User: The target is ribulose-phosphate 3-epimerase from Campylobacterales.

Target sequence: MQIAPSLLSADFMRLQESLHPLQQADFFHIDVMDGHFVPNLTFGPCVLKNLKQYYNTPLDVHLMVENPLFFIDLYKDLQPAFITLHIENTPHLHRSVHYIKSLGIKAGLSLNPATSLEGLDYIIQDLDLVLLMSVNPGFGGQKFLPLVLDKLQAFKKRFPNYQGVLEVDGGINLQNASLLASCGANLLVVGSYLFNHQDPKNALLELQAIS

Starting binder sequence: SAAEREFQRLMGRIRGLFAQIIRTLREHGTTPEAVARFFRLYDQIFAIEEQMLETVAADARRRAIEEGRPPS

Predicted starting complex, target first:
Amino acid sequence: MQIAPSLLSADFMRLQESLHPLQQADFFHIDVMDGHFVPNLTFGPCVLKNLKQYYNTPLDVHLMVENPLFFIDLYKDLQPAFITLHIENTPHLHRSVHYIKSLGIKAGLSLNPATSLEGLDYIIQDLDLVLLMSVNPGFGGQKFLPLVLDKLQAFKKRFPNYQGVLEVDGGINLQNASLLASCGANLLVVGSYLFNHQDPKNALLELQAIS
Amino acid sequence: SAAEREFQRLMGRIRGLFAQIIRTLREHGTTPEAVARFFRLYDQIFAIEEQMLETVAADARRRAIEEGRPPS
């Protein structure tokens, strides 16, 4: 199982100390929030550029913003592994996905818990990543919404030829991670479970060992 | 602590600047004036992020000294 610790749950005053035991993660998940699409804010690209001086872990950038095209341009020079947009707030979806890909960056789309899979029908072949939210976006530490298990199964039925990443974010721990894997998820975003764990490095390795 | 209060103060300034960026994009779209304002607001965010990095580094050095560890 691939694991992406969510920096939203890190202690930002001690970000390097918090990430050190987690540097073997497959990605660092970066939630970019503008305070308008979601009710919170995170750091801009300057802090992330500093972080890359210390860790080789690839960045998984999730844009939770009202004007994603301008935010793509702000983060493009970091050359993240993924830039993921929300389907709900991207009025020129095909154009935005292809713009990300034209920069040499893998493109993803995320869906809020209540958002239907139907919106993917005409774009799924262009996607490198689909993110299914198992919490409402904007805050760390929320409880896992089990409806994502049904949505994962519906996804596999609707898109049997999809070969990209199927990512889940929200309220993930060791117990529900095994359920998510059995439903076809292959990348898990994990926040407070890892950062608040008494042994974050071992907890990461246990999650990565899920098959 | 004084470092945590300064960090939160700097975060508050960044929130205000992001709000201005969003209003600029909503109200003016991609006119040359809106693009110029966008870059000016982002330059201010970058300067504040540098201050935040300095605040975090100084606090880490202070804690290392208090704990008898080499600063890093």
């Amino acid at each position: 199982m691939q694991i992406a610790p969510s920096l939203l749950s890190a202690d930002f005053m001690r970000l390097q100390e918090s990430l050190h035991p987690l540097q073997q993660a497959d990605f660092f998940h970066i939630d970019v929030m503008d305070g308008h699409f979601v009710p919170n804010l995170t750091f801009g690209p300057c802090v992330l550029k500093n972080l890359k001086q210390y860790y080789n872990t690839p960045l998984d950038v999730h844009l939770m913003v009202e004007n994603p095209l301008f935010f793509i341009d702000l983060y493009k020079d970091l050359q993240p592994a993924f830039i993921t947009l929300h389907i709900e707030n991207t009025p020129h979806l095909h154009r935005s996905v292809h713009y990300i890909k034209s920069l040499g960056i893998k493109a993803g789309l995320s869906l809020n818990p209540a958002t239907s899979l139907e919106g993917l029908d005409y774009i799924i072949q262009d996607l490198d990543l689909v993110l299914l939210m198992s919490v409402n976006p904007g805050f760390g530490g929320q409880k896992f919404l089990p409806l994502v298990l049904d949505k994962l199964q519906a996804f596999k039925k609707r898109f049997p030829n999809y070969q990209g990443v199927l990512e889940v974010d929200g309220g993930i721990n060791l117990q529900n991670a095994s359920l998510l894997a059995s439903c076809g998820a292959n990348l898990l975003v994990v926040g407070s479970y890892l950062f608040n764990h008494q042994d974050p490095k071992n907890a990461l390795l246990e999650l990565q060992a899920i098959s | 602590s004084a470092a945590e209060r300064e960090f939160q103060r700097l975060m508050g300034r960044i929130r205000g600047l992001f709000a201005q960026i969003i209003r600029t994009l909503r109200e003016h779209g991609t006119t040359p004036e809106a693009v110029a304002r966008f870059f000016r607001l982002y330059d201010q965010i970058f300067a504040i992020e540098e201050q935040m990095l300095e605040t975090v580094a100084a606090d880490a050095r202070r804690r290392a000294i208090e704990e008898g560890r080499p600063p890093s």

Advisor: Every structure and outcome here is predicted, and none rests on a binding measurement.

User: What does E50W+V56W do to the binder?

Advisor: In helix 2, Glu50 grazes target Cys46 and Val56 rests against target Met13. The mutant scores below the starting design, which remains the parent. It cannot be placed reliably on the target. Two tryptophans may be too bulky here, but their effects cannot be separated.

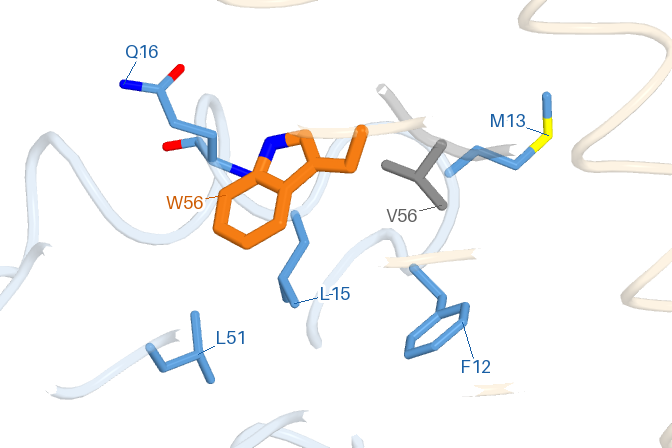
V56W near target Phe12 and Met13, with the old side chain gray, the new one orange and target residues blue. The close-ups each come from a single predicted structure, whose polar contacts are dashed; the text counts only contacts that most of the models share.

User: What about R26V?

Advisor: Arg26, in helix 1, forms a salt bridge with target Glu66. The mutation is predicted to be neutral, so the parent stays. Valine makes no lasting target contact, which suggests that the bridge is dispensable.

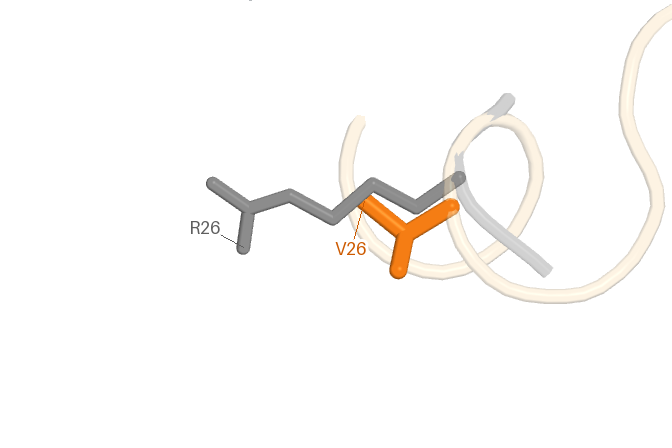
R26V, with the parent overlaid on the mutant's pose.

User: And V56D?

Advisor: This replaces the valine lying against target Met13. The calculation disfavors it, and Val56 stays. No dependable pose emerges, but a charged carboxylate is probably a poor partner for a nonpolar methionine.

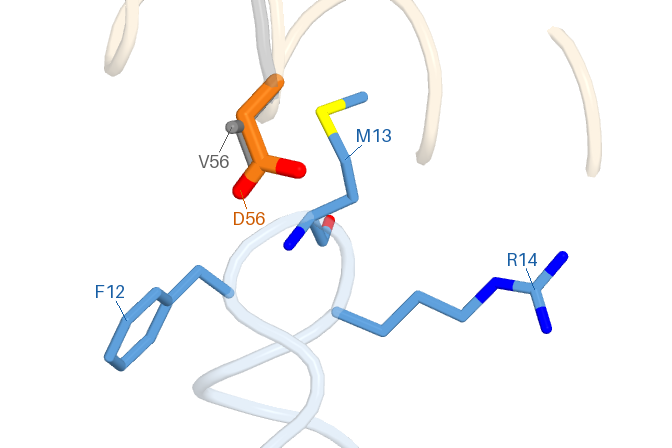
V56D overlaid on the parent's pose, near target Phe12, Met13 and Arg14.

User: How does I22V+R26E fare?

Advisor: In helix 1, Ile22 touches target Asp34 and His36, while Arg26 pairs with target Glu66. The mutant scores level with the parent and is not kept. Val22 only brushes target Gly35, and Glu26 has no consistent partner, so neither original side chain seems essential.

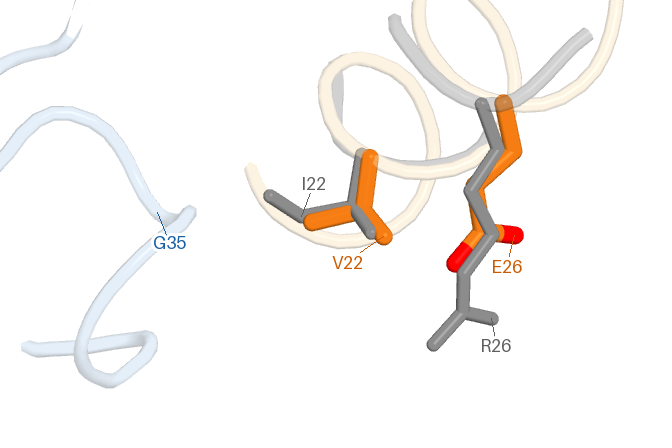
I22V+R26E and target Gly35, with the parent overlaid on the mutant's pose.

User: What happens with F7V+F38A?

Advisor: Phe7, in helix 1, contacts target Phe12, Met13 and Phe43, and Phe38, in helix 2, meets target Phe70. The mutant is predicted to bind far more tightly and becomes the parent. Val7 still reaches target Phe12 and Met13, and Ala38 still meets Phe70. Binder Glu4, Ile21 and Met52 gain contacts with target Met13, Phe70 and Phe12, respectively, while binder Phe46 leaves target Pro45 and binder Arg63 loses its salt bridge to target Glu17. Smaller side chains may let the helices settle better, though neither mutation can be credited alone.

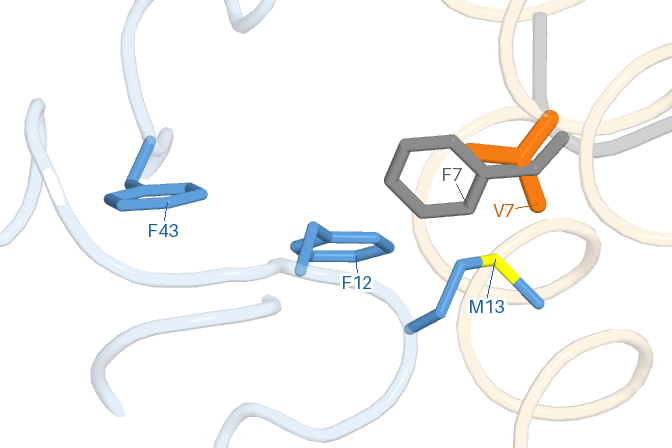
F7V beside target Phe12, Met13 and Phe43.

User: What does A38K+Y42W do?

Advisor: Ala38 sits against target Phe70, and Tyr42, a turn along helix 2, against target Pro45 and Leu74. The pair is predicted to destabilize the complex and is dropped. The binder shifts, with Lys38 skimming target Asn67 and Trp42 meeting target Asp34, Thr42 and Phe71. Added bulk at either position could be displacing it.

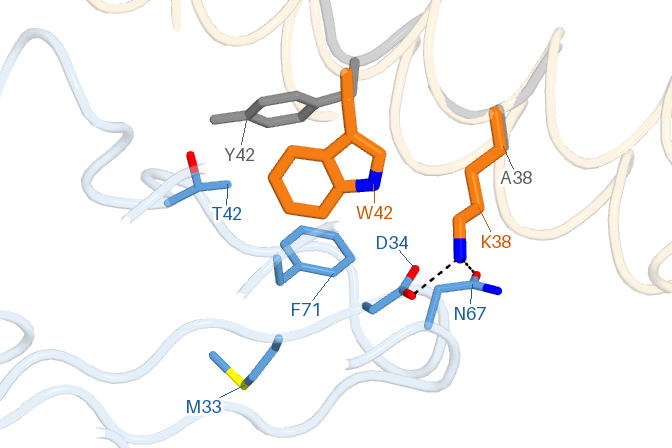
A38K+Y42W near target Asp34, Thr42, Asn67 and Phe71, with the parent overlaid on the mutant's pose.

User: And F46I?

Advisor: Phe46, in helix 2, touches target Cys46 in this parent. The calculation shows no real preference, so phenylalanine stays. Isoleucine hardly reaches that cysteine, suggesting that the ring contributes little.

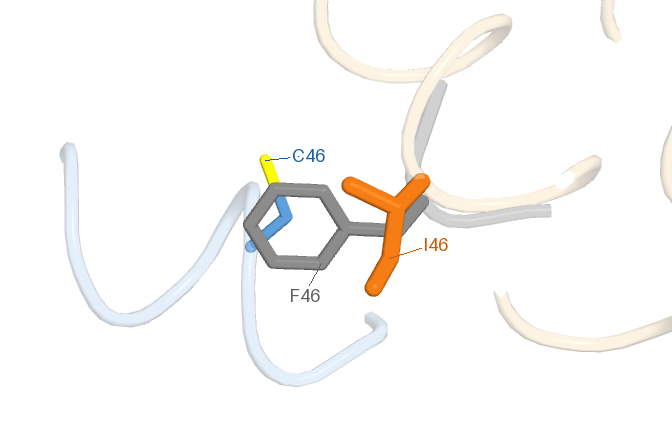
F46I beside target Cys46.

User: What about A38Q?

Advisor: Ala38 lies against target Phe70. This mutant is predicted to bind more weakly and is set aside. Gln38 finds no stable contact, and the pose moves, separating binder Val7 from target Phe12. A long polar side chain probably fits poorly where a methyl group meets the target's ring.

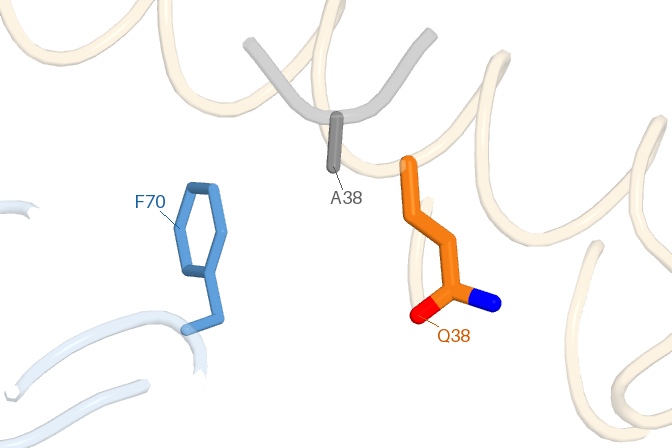
A38Q with target Phe70.

User: How does E49M compare?

Advisor: Glu49, in helix 2, hydrogen-bonds to the backbone of target Gly44 and Cys46 and also touches target Val47. The mutant scores far below the parent, which is retained. Its placement is uncertain, but methionine cannot reproduce the carboxylate's hydrogen bonds, a likely cause.

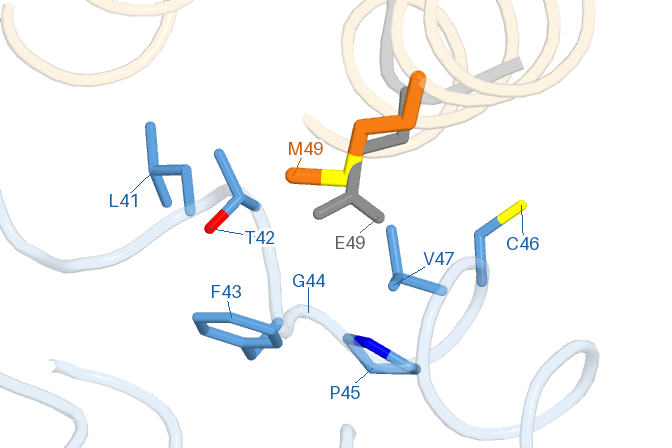
E49M beside the target stretch from Leu41 to Val47.

User: What does R26L do?

Advisor: It removes the arginine paired with target Glu66. The mutation is predicted to be deleterious, so Arg26 stays. Leucine makes only glancing contact with that glutamate. Since R26V loses the same bridge without penalty, the contacts do not explain this result.

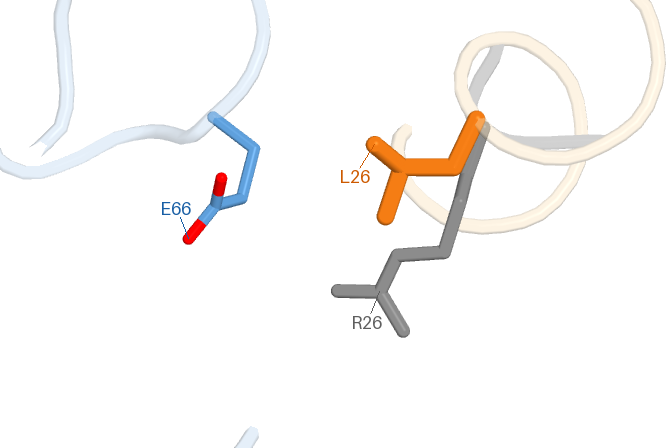
R26L beside target Glu66.

User: And F46T?

Advisor: Phe46 leans on target Cys46. Predicted binding is essentially unchanged, and the parent stands. Threonine scarcely touches the cysteine, and together with F46I this points to a tolerant position.

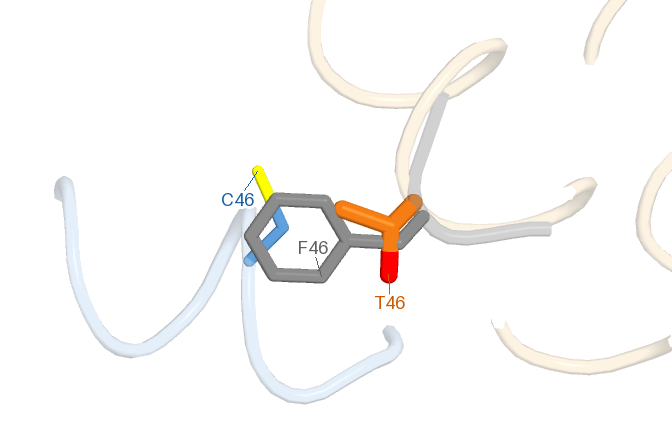
F46T beside target Cys46.

User: What happens with L25F?

Advisor: Leu25, in helix 1, contacts target Asn67 and Phe70. The mutation is favored by the calculation and is carried forward. Phe25 keeps both partners, and its broader aromatic surface may suit the target's ring better. Binder Met11 also gains target Leu41, binder Glu49 gains target Phe43, and binder Arg63 again pairs with target Glu17.

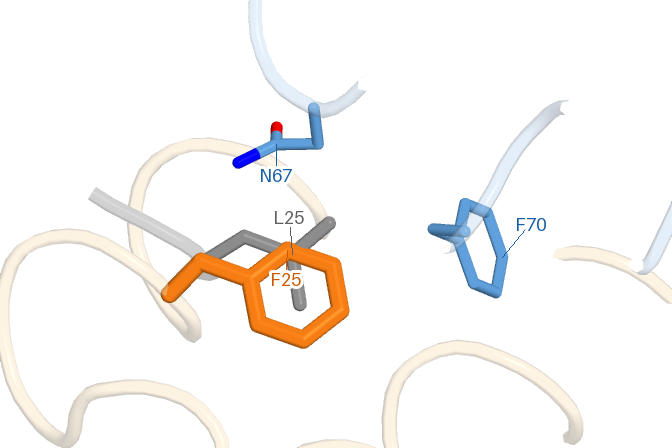
L25F beside target Asn67 and Phe70.

User: How about F18M?

Advisor: Phe18, in helix 1, lies against target Leu41 and Phe71. Methionine is predicted to stabilize the complex, making this mutant the parent. Met18 holds both contacts and adds target Asp34, while binder Tyr42 now reaches target Phe70. A flexible nonpolar chain may follow this surface better than a rigid ring.

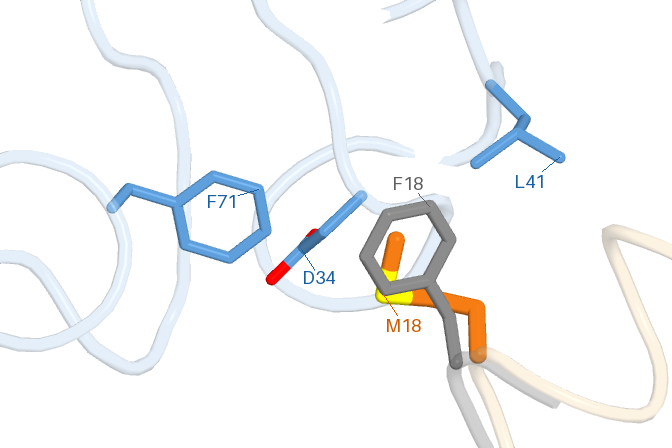
F18M among target Asp34, Leu41 and Phe71.

User: What does Y42R do?

Advisor: Tyr42 spans target Pro45, Phe70 and Leu74. The mutant is strongly disfavored by the calculation, so tyrosine stays. Arg42 keeps only target Leu74, which binder Phe39 no longer touches. The likely cost is trading a well-seated ring for a charge on a nonpolar patch.

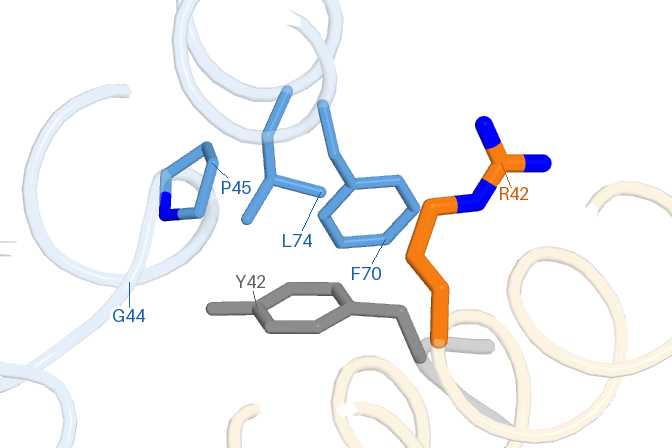
Y42R near target Gly44, Pro45, Phe70 and Leu74.

User: And E49W?

Advisor: Glu49 now touches target Phe43, Gly44, Cys46 and Val47, with its backbone hydrogen bonds intact. Predicted binding is much weaker for the mutant, and Glu49 remains. Tryptophan keeps those neighbors and adds target Phe12 and Thr42, but loses the hydrogen bonds. As with methionine, nonpolar surface apparently cannot replace them.

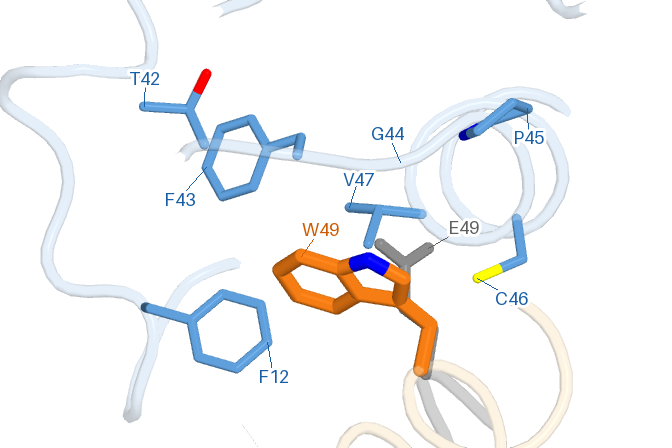
E49W beside target Phe12 and the stretch from Thr42 to Val47.

User: What about F39H?

Advisor: Phe39, in helix 2, contacts target Phe70 and Leu74. The mutation is predicted to be neutral and is not adopted. His39 retains only target Phe70, and binder Ile21 loses touch with that ring, so the lost contacts appear secondary.

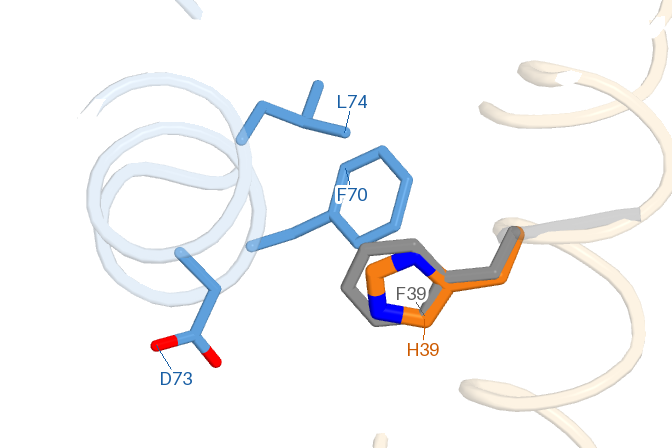
F39H near target Phe70, Asp73 and Leu74.

User: Which design ranks highest overall?

Advisor: The one carrying F7V+F18M+L25F+F38A, which scores far above the start and has a confidently modelled interface.

Its sequence: SAAEREVQRLMGRIRGLMAQIIRTFREHGTTPEAVARAFRLYDQIFAIEEQMLETVAADARRRAIEEGRPPS

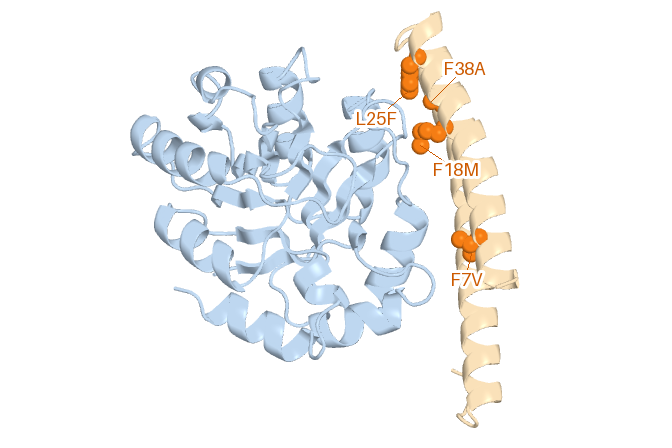
The whole final complex, with the target pale blue, the binder pale orange and side chains that differ from the start as orange spheres.

User: What does this target want from a binder?

Advisor: The predictions favor closely fitted nonpolar packing around a polar anchor. That anchor is binder Glu49, whose carboxylate meets the backbone of target Gly44 and Cys46. The target patch of Pro45, Phe70 and Leu74 suits tyrosine at binder position 42, with phenylalanine at 25 and a small alanine at 38 also meeting target Phe70. Flexible methionine is favored at binder position 18, against target Leu41 and Phe71. Valines at binder positions 7 and 56 cover target Phe12 and Met13, although the benefit of F7V is seen only together with F38A.

Binder positions 22, 26, 39 and 46 accept some substitutions, though leucine at 26 is disfavored. The predictions argue against hydrophobic replacements for Glu49, arginine at 42, aspartate at 56, long polar side chains at 38, and paired tryptophans at 50 and 56.